# Mutating a minibinder against the thioester hydrolase YbgC

The target was the bacterial acyl-CoA thioester hydrolase YbgC: MSERHRFDVRVYYEDTDAAGIVYHANYLKFAERARTEMLRALGLDQETLARCCGVRFVVRRCRAEFLAPARLDDRLTVETAIRRIRGARMWLQHEVWAAGRHVAELEVEIVAIDANMRPVRMARVPILAPLAAAAGDAAEVRRGEDPEWIR

The starting design was a minibinder of 69 residues: RREREIEGFLPVRVELPDGTVTYVIVYKFLVRDLETGEESLEFNIRAPSRPITRAEAEEEGREYVRRLQ

This is the structural model for those sequences.
């Protein structure tokens, strides 16, 4: 059982091509919705970030692999995990499942930017700082010696 | 094919837009790619359906880790 954030999507006719299979670009939309809901659970919805801190997230890079087809009326689960946070950037992984079948995998890099489209370090934004601390600098500390983590 | 092993958890204080204070639980996993042998970290977030205290978040995290062992 996965303990990642989960977001369910029903495949509608508008999501499919003429062959009745989910058109590849729509996996990016499903991932975006899942990512948005995970961040909302942290109080980091886009409206709150814009209003309180003048910050928004934009996608800088996305890599996708399409592993198996999904069809009209399938119920998809999008699982989301944070890989790391460095500076103004956050790396996320999305995995898309249909009834236990792995249909797509996406790696997404997002950037926190201000109103002038300039990067903003997440650690300097009060509402983002706790998440940045938890998910930052992971490469140094795989050994798990952070005194704040409960084992 | 990837294998995930939990390394710990952290209650994180969150103030919602309406001023409500709650906690979410961040779980840290070591992820090993079985084909390449590469290791990485993943941080999974658990947001309870209603506001909870730090003590409740800590208890949930401990129970989750116990269940995985």

The site combined nonpolar and charged surfaces. The binder's third strand made a backbone hydrogen bond with target Ile82, near a charged area that included target Glu3, Arg4 and Arg83. Nonpolar binder side chains met Met38, Leu42, Pro130 and Ala135 on the target's helices, and the binder's first strand lay along the target's tail at Trp149 and Ile150.

All structures and binding effects here were computed, and experiments would be needed to confirm them. Each design was made from, and compared with, the best one so far, called the reference.

Design 1. Glu7Gly in the first strand and Asn44Glu in the third had a negative predicted effect. Binder Glu7 had only grazed target Arg151, while Asn44 had rested against target Glu3 and Arg4. The model could not place the variant reliably, so its contacts were unknown. A new acid near target Glu3 may have been repelled, or glycine may have loosened the strand.

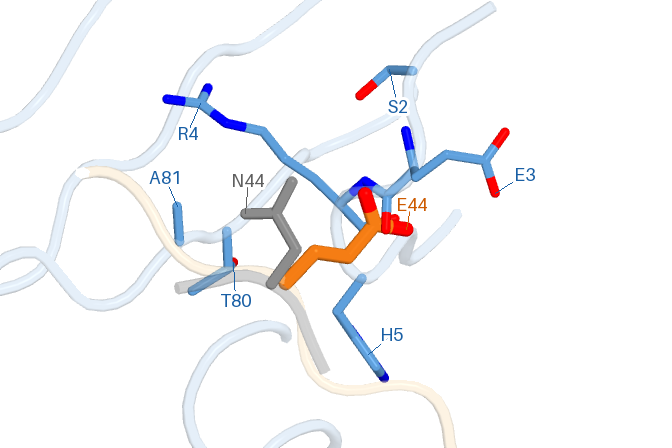
Asn44Glu overlaid on the reference pose near target Glu3 and Arg4, with the old side chain gray, the new one orange and target residues blue. Each close-up shows one of several predicted models, with close polar atoms joined by dashes; the discussion ignores those that don't recur across predictions.

Design 2. Phe43Leu, in the third strand, left the prediction about the same and was not kept. Leucine preserved the backbone hydrogen bond to target Ile82 and lay against target Ala134 and Ala135, but gave up the ring's packing with target Ile82, Arg83 and Trp149. The pose shifted and salt bridges were rearranged. An aromatic ring appeared to be dispensable here.

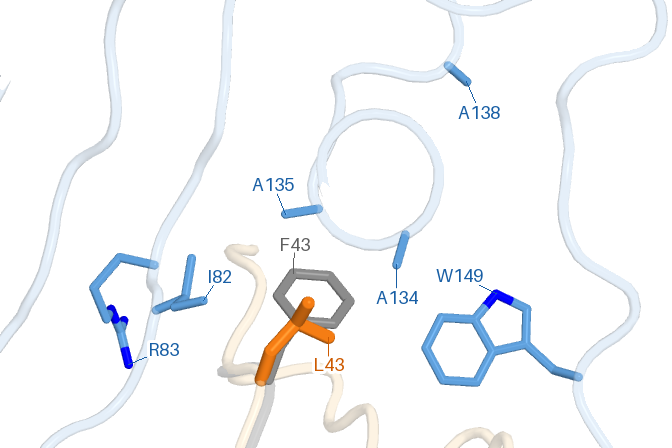
Phe43Leu among target Ile82, Arg83, Ala134, Ala135 and Trp149.

Design 3. Leu41Thr and Asn44His, both in the third strand, were strongly favored by the calculation and gave a new reference. Binder position 41 stayed at the fringe of target Ile82 and Arg83. His44 leaned on target Arg4 without asparagine's contact to target Glu3, which now met binder Tyr27 and formed a salt bridge with binder Arg46. That rearrangement may have outweighed the lost bridge from binder Glu42 to target Arg4, though neither mutation was tested alone.

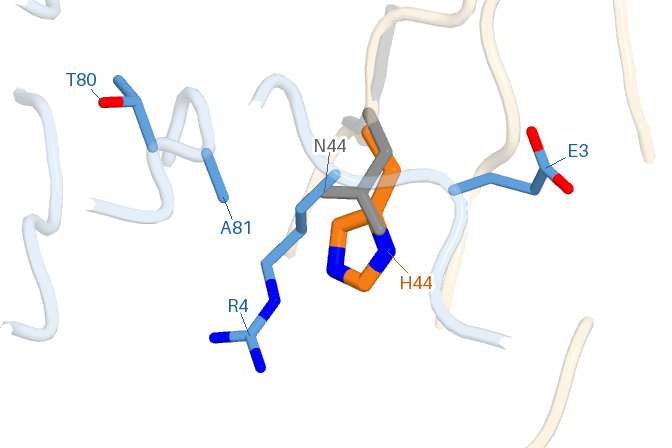
Asn44His beside target Glu3, Arg4, Thr80 and Ala81.

Design 4. With Gly8Asp in the first strand, Ile45Val in the third and Tyr64Phe in the helix, the design was much less likely to bind, by the model. No dependable pose emerged. Binder Ile45 had reached target Met38, Leu42 and Ile82, a nonpolar patch that the shorter valine might fill less well. The cause could also have been the charge added at binder Gly8, near the target's tail, or the hydroxyl removed from Tyr64, beside target Glu3.

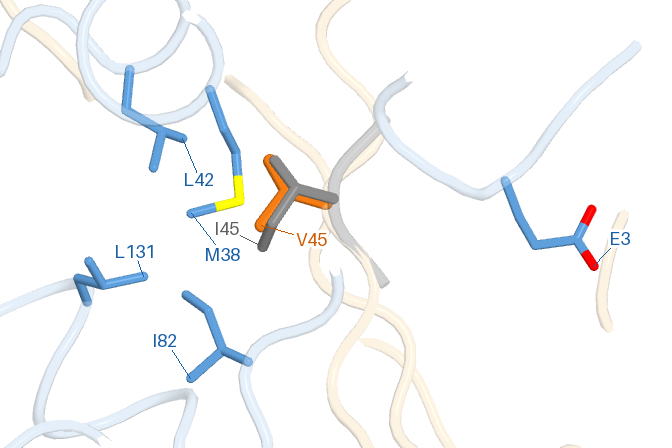
Ile45Val near target Met38, Leu42 and Ile82.

Design 5. The calculation strongly disfavored Val26Ser and Tyr27Ser in the second strand combined with Glu58Met in the helix. The original residues had touched target Trp149, Glu3 and Ile150, respectively, and the variant's placement was uncertain. Adjacent serines removed considerable nonpolar surface and may have weakened both the binder's sheet and its interface.

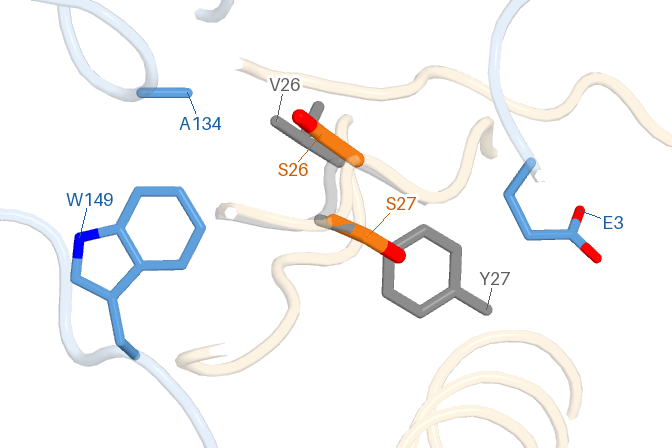
Val26Ser and Tyr27Ser overlaid on the reference pose, with target Glu3, Ala134 and Trp149.

Design 6. The predicted effect of Val26Leu, Glu42Gln and Glu58Gln was negative. Binder positions 26 and 58 kept their partners, target Trp149 and Ile150. In the third strand, however, neutral Gln42 made a hydrogen bond to target Gln93 in place of glutamate's salt bridge to target Arg83. Binder Arg46 also lost its bridge to target Glu3, so poorer charge pairing was a plausible cause.

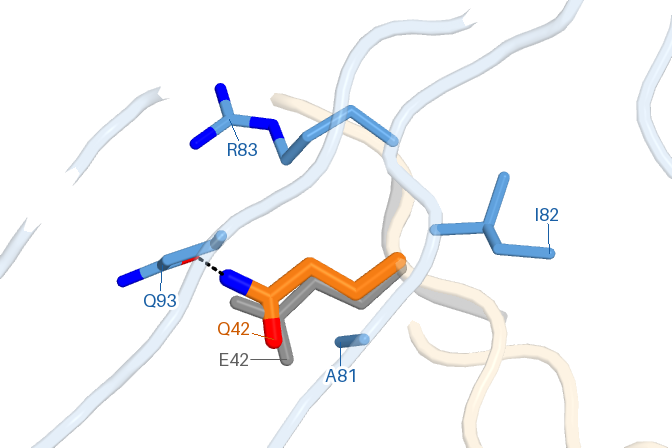
Glu42Gln with target Ala81, Arg83 and Gln93.

Design 7. Phe9Tyr and Leu10Glu, neighbors in the first strand, had a large negative effect on predicted binding. Binder Phe9 had held target Ile150 through packing and a backbone hydrogen bond, and Leu10 had nestled against target Ala134, Pro147 and Trp149. The model found no convincing arrangement for the variant. A carboxylate would probably suit that nonpolar setting poorly, but the tyrosine may have contributed too.

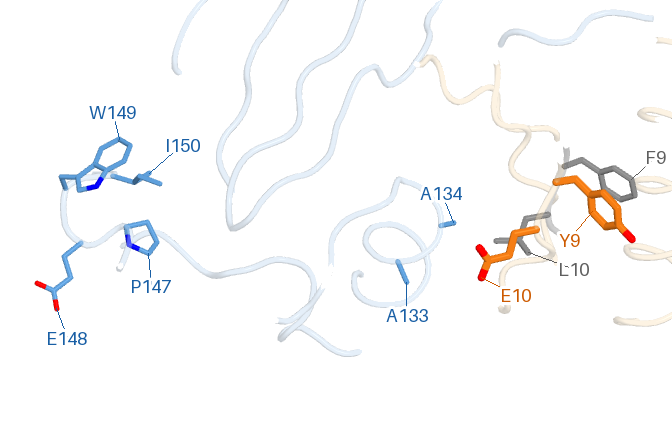
Phe9Tyr and Leu10Glu near target Ala134, Pro147, Trp149 and Ile150.

Design 8. Val12Met, in the first strand, had a positive predicted effect and was carried forward. Valine had touched target Pro130, and the longer, flexible methionine reached target Leu131 as well, suggesting a fuller fit against that helix. Elsewhere, binder Ile45 gained a backbone hydrogen bond with target His5, which may also have helped.

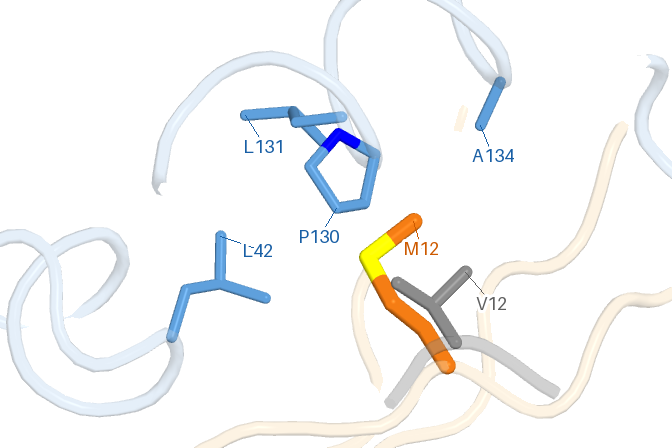
Val12Met beside target Leu42, Pro130 and Leu131.

Design 9. Val24Phe in the second strand and Ser40Gln in the third made binding much less likely, by the model. Binder Phe24 still met target Leu42, and Gln40 kept the hydrogen bond to target Arg83 while also lying against it. Meanwhile, binder Val14 and Glu42 lost their packing with those same target residues. The larger side chains may have displaced their neighbors.

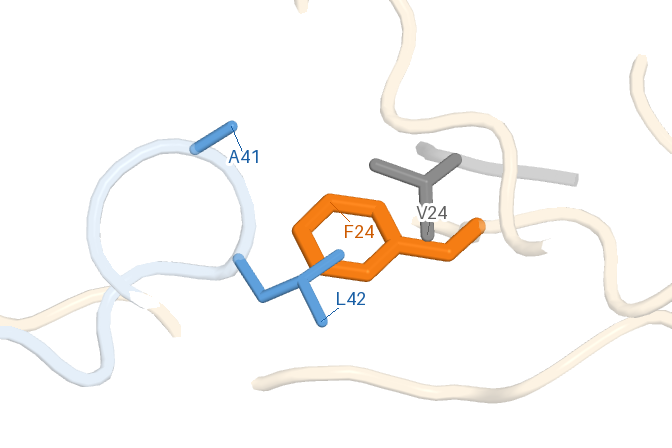
Val24Phe next to target Ala41 and Leu42.

Design 10. Phe9Tyr, this time with Glu60Arg in the helix, was strongly disfavored by the calculation. Tyrosine retained phenylalanine's interactions with target Ile150. Arginine removed a like-charge pairing with target Glu3 but found no stable partner. Apart from binder Ile45 parting from target Met38, the contacts offered little to explain so large a drop.

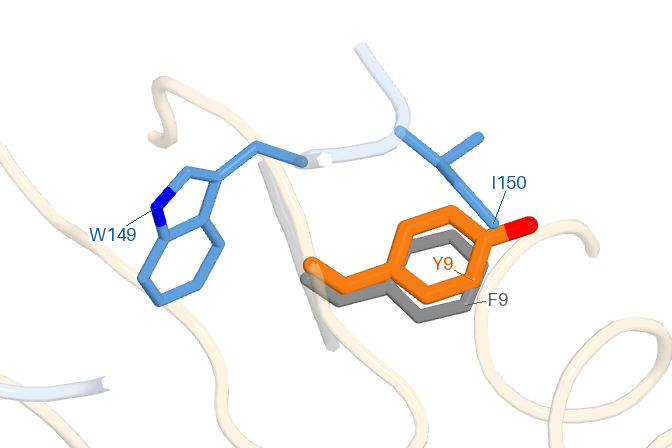
Phe9Tyr alongside target Trp149 and Ile150.

Design 11. For Phe9Thr with Phe43Trp, the predicted effect was strongly negative. The complex could not be modelled with confidence. Threonine offered less surface for target Ile150, while tryptophan may have been too bulky for the space that binder Phe43 had occupied among target Ile82, Arg83, Ala134, Ala135 and Trp149.

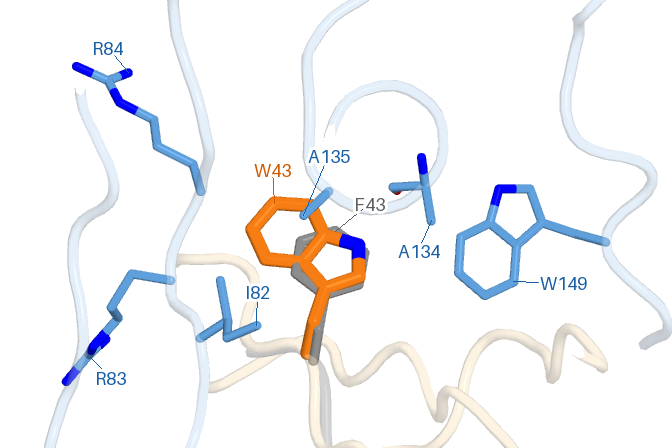
Phe43Trp overlaid on the reference pose among target Ile82, Arg83, Ala134, Ala135 and Trp149.

Design 12. Glu7Leu alone was neutral in the calculation, and the reference stood. Either side chain only brushed target Arg151, so this first-strand position seemed to contribute little directly to the interface.

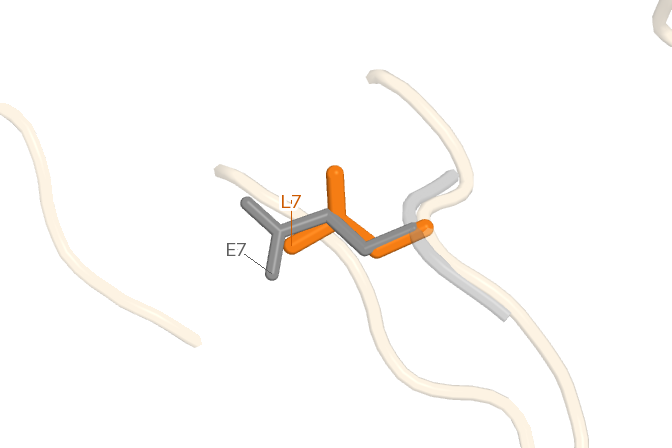
Glu7Leu, with no target residue close enough to be drawn.

Design 13. Arg4Ala in the first strand and Ile45Val in the third left the design far less likely to bind, by the model. Alanine gave up a salt bridge to target Glu95, though it also ended a like-charge approach to the target's own Arg4. Valine still touched target Met38 and Leu42, but lost target Ile82 and the backbone hydrogen bond to target His5. Either mutation could have been responsible.

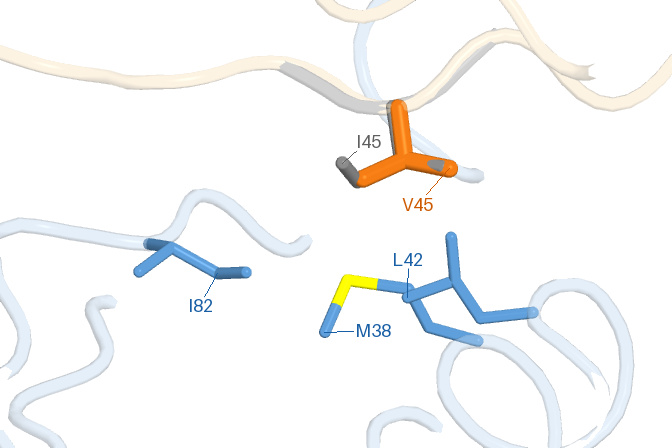
Ile45Val with target Met38, Leu42 and Ile82.

Design 14. The calculation favored Glu7Leu and Glu15Arg in the first strand together with Phe43Leu in the third, and all three entered the reference. Binder positions 7 and 15 remained in marginal contact with target Arg151 and Gly43, respectively. Binder Leu43 kept the backbone bond to target Ile82, with its packing reduced to target Ala134 and Ala135. These contacts did not explain the gain. Both leucine mutations had been neutral alone in earlier backgrounds, which suggested a role for Glu15Arg or the combination without establishing either.

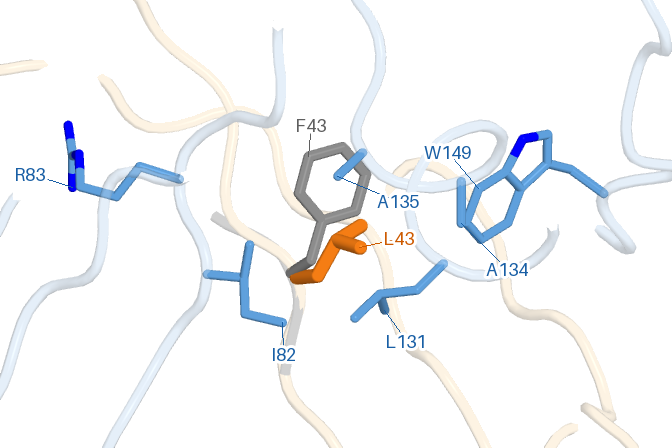
Phe43Leu surrounded by target Ile82, Leu131, Ala134, Ala135 and Trp149.

Design 15. Met12Ile, His44Lys and Ile45Gln together had a strongly negative predicted effect, with no trustworthy pose. Lysine put a positive charge where binder His44 had lain against target Arg4, and glutamine brought a polar amide to the position facing target Met38 and Leu42. Both looked like poor matches, and branched isoleucine may also have fitted target Pro130 less well than methionine.

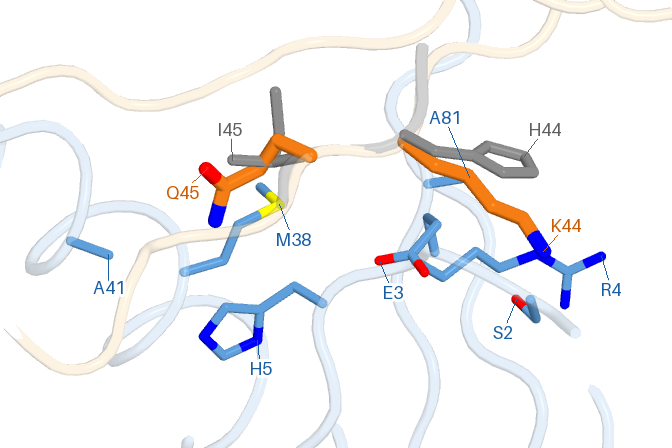
His44Lys and Ile45Gln overlaid on the reference pose near target Glu3, Arg4, His5 and Met38.

Design 16. Arg2Tyr and Arg4Thr in the first strand, plus Tyr27Arg in the second, made no clear difference to the prediction and were dropped. Salt bridges to target Glu95, Glu105 and Glu107 disappeared, but so did like-charge approaches to target Arg4 and Arg83. Binder position 27 largely withdrew from target Glu3, while binder Glu42 gained a bridge to target Arg4. The gains and losses may have cancelled.

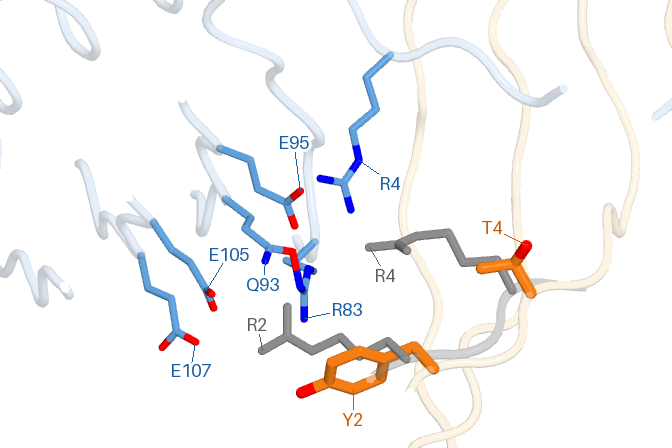
Arg2Tyr and Arg4Thr with target Arg4, Arg83, Glu95, Glu105 and Glu107.

Design 17. With Leu7Val in the first strand and Arg46Phe in the third, binding was about as likely as before, by the model, and neither was kept. Valine picked up target Trp149, and phenylalanine stayed against target Glu3 without arginine's salt bridge. A new bridge from binder Lys28 to target Asp146 may have helped compensate.

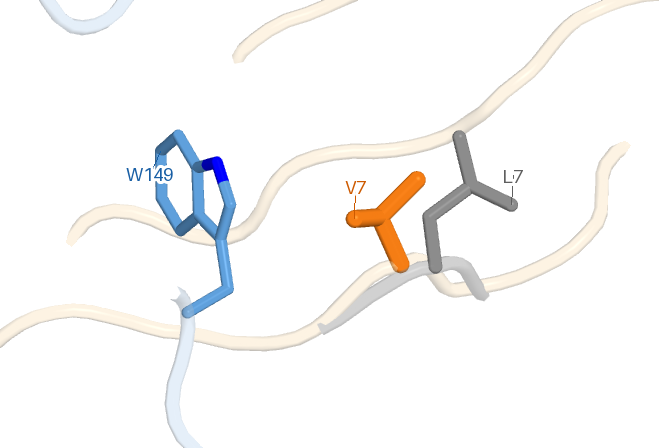
Leu7Val beside target Trp149.

Design 18. Leu10Met, in the first strand, was neither favored nor disfavored by the calculation, leaving the reference unchanged. Methionine stayed on target Trp149 and traded target Pro147 for Glu148, while binder Pro11 lost touch with target Ile150. Another nonpolar side chain of similar size appeared to be tolerated.

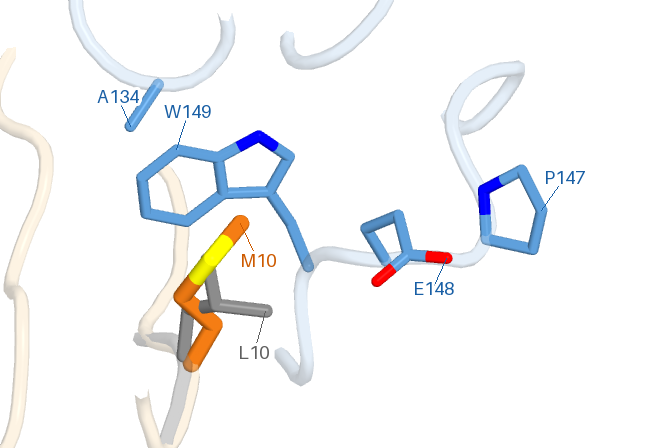
Leu10Met near target Pro147, Glu148 and Trp149.

The best overall was design 14, which the calculation strongly favored over the start and modelled with a confident interface. It carried Glu7Leu, Val12Met, Glu15Arg, Leu41Thr, Phe43Leu and Asn44His: RREREILGFLPMRVRLPDGTVTYVIVYKFLVRDLETGEESTELHIRAPSRPITRAEAEEEGREYVRRLQ

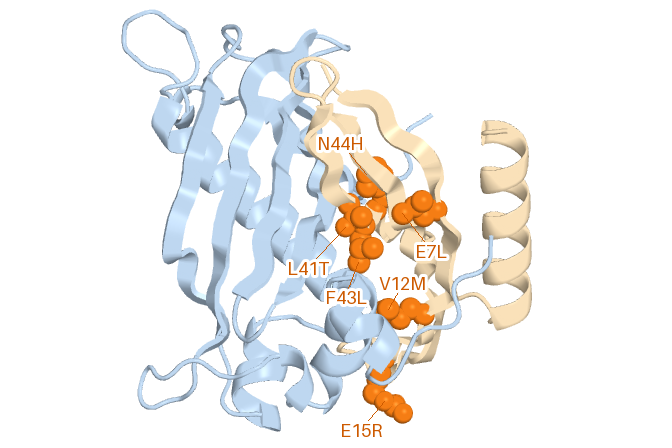
The final complex, with the target pale blue, the binder pale orange and side chains that differ from the start as orange spheres.

Against this target, the predictions favored backbone hydrogen bonds from binder positions 9, 43 and 45 to target Ile150, Ile82 and His5, supported by nonpolar packing. On the binder, that meant phenylalanine at 9, leucine or methionine at 10 and valine at 26 against the target's tail. Facing the target's helices, it meant methionine at 12, leucine or phenylalanine at 43 and isoleucine at 45. Only Val12Met improved the prediction as a lone mutation. On the charged surface, the favored design set binder Ser40 and Glu42 against target Arg83, and binder His44, introduced with Thr41, against target Arg4. The salt bridges from binder positions 2, 4 and 46 were replaceable in some combinations.

The predictions argued against polar or charged replacements at binder positions 10, 26 and 45, valine at 45, a charge of either sign at 44 and loss of the acid at 42. They also disfavored replacing binder Phe9 or adding bulk at 24, 40 or, beyond phenylalanine, 43. Each of these warnings came from designs with several mutations, so the blame on any one position remained an inference.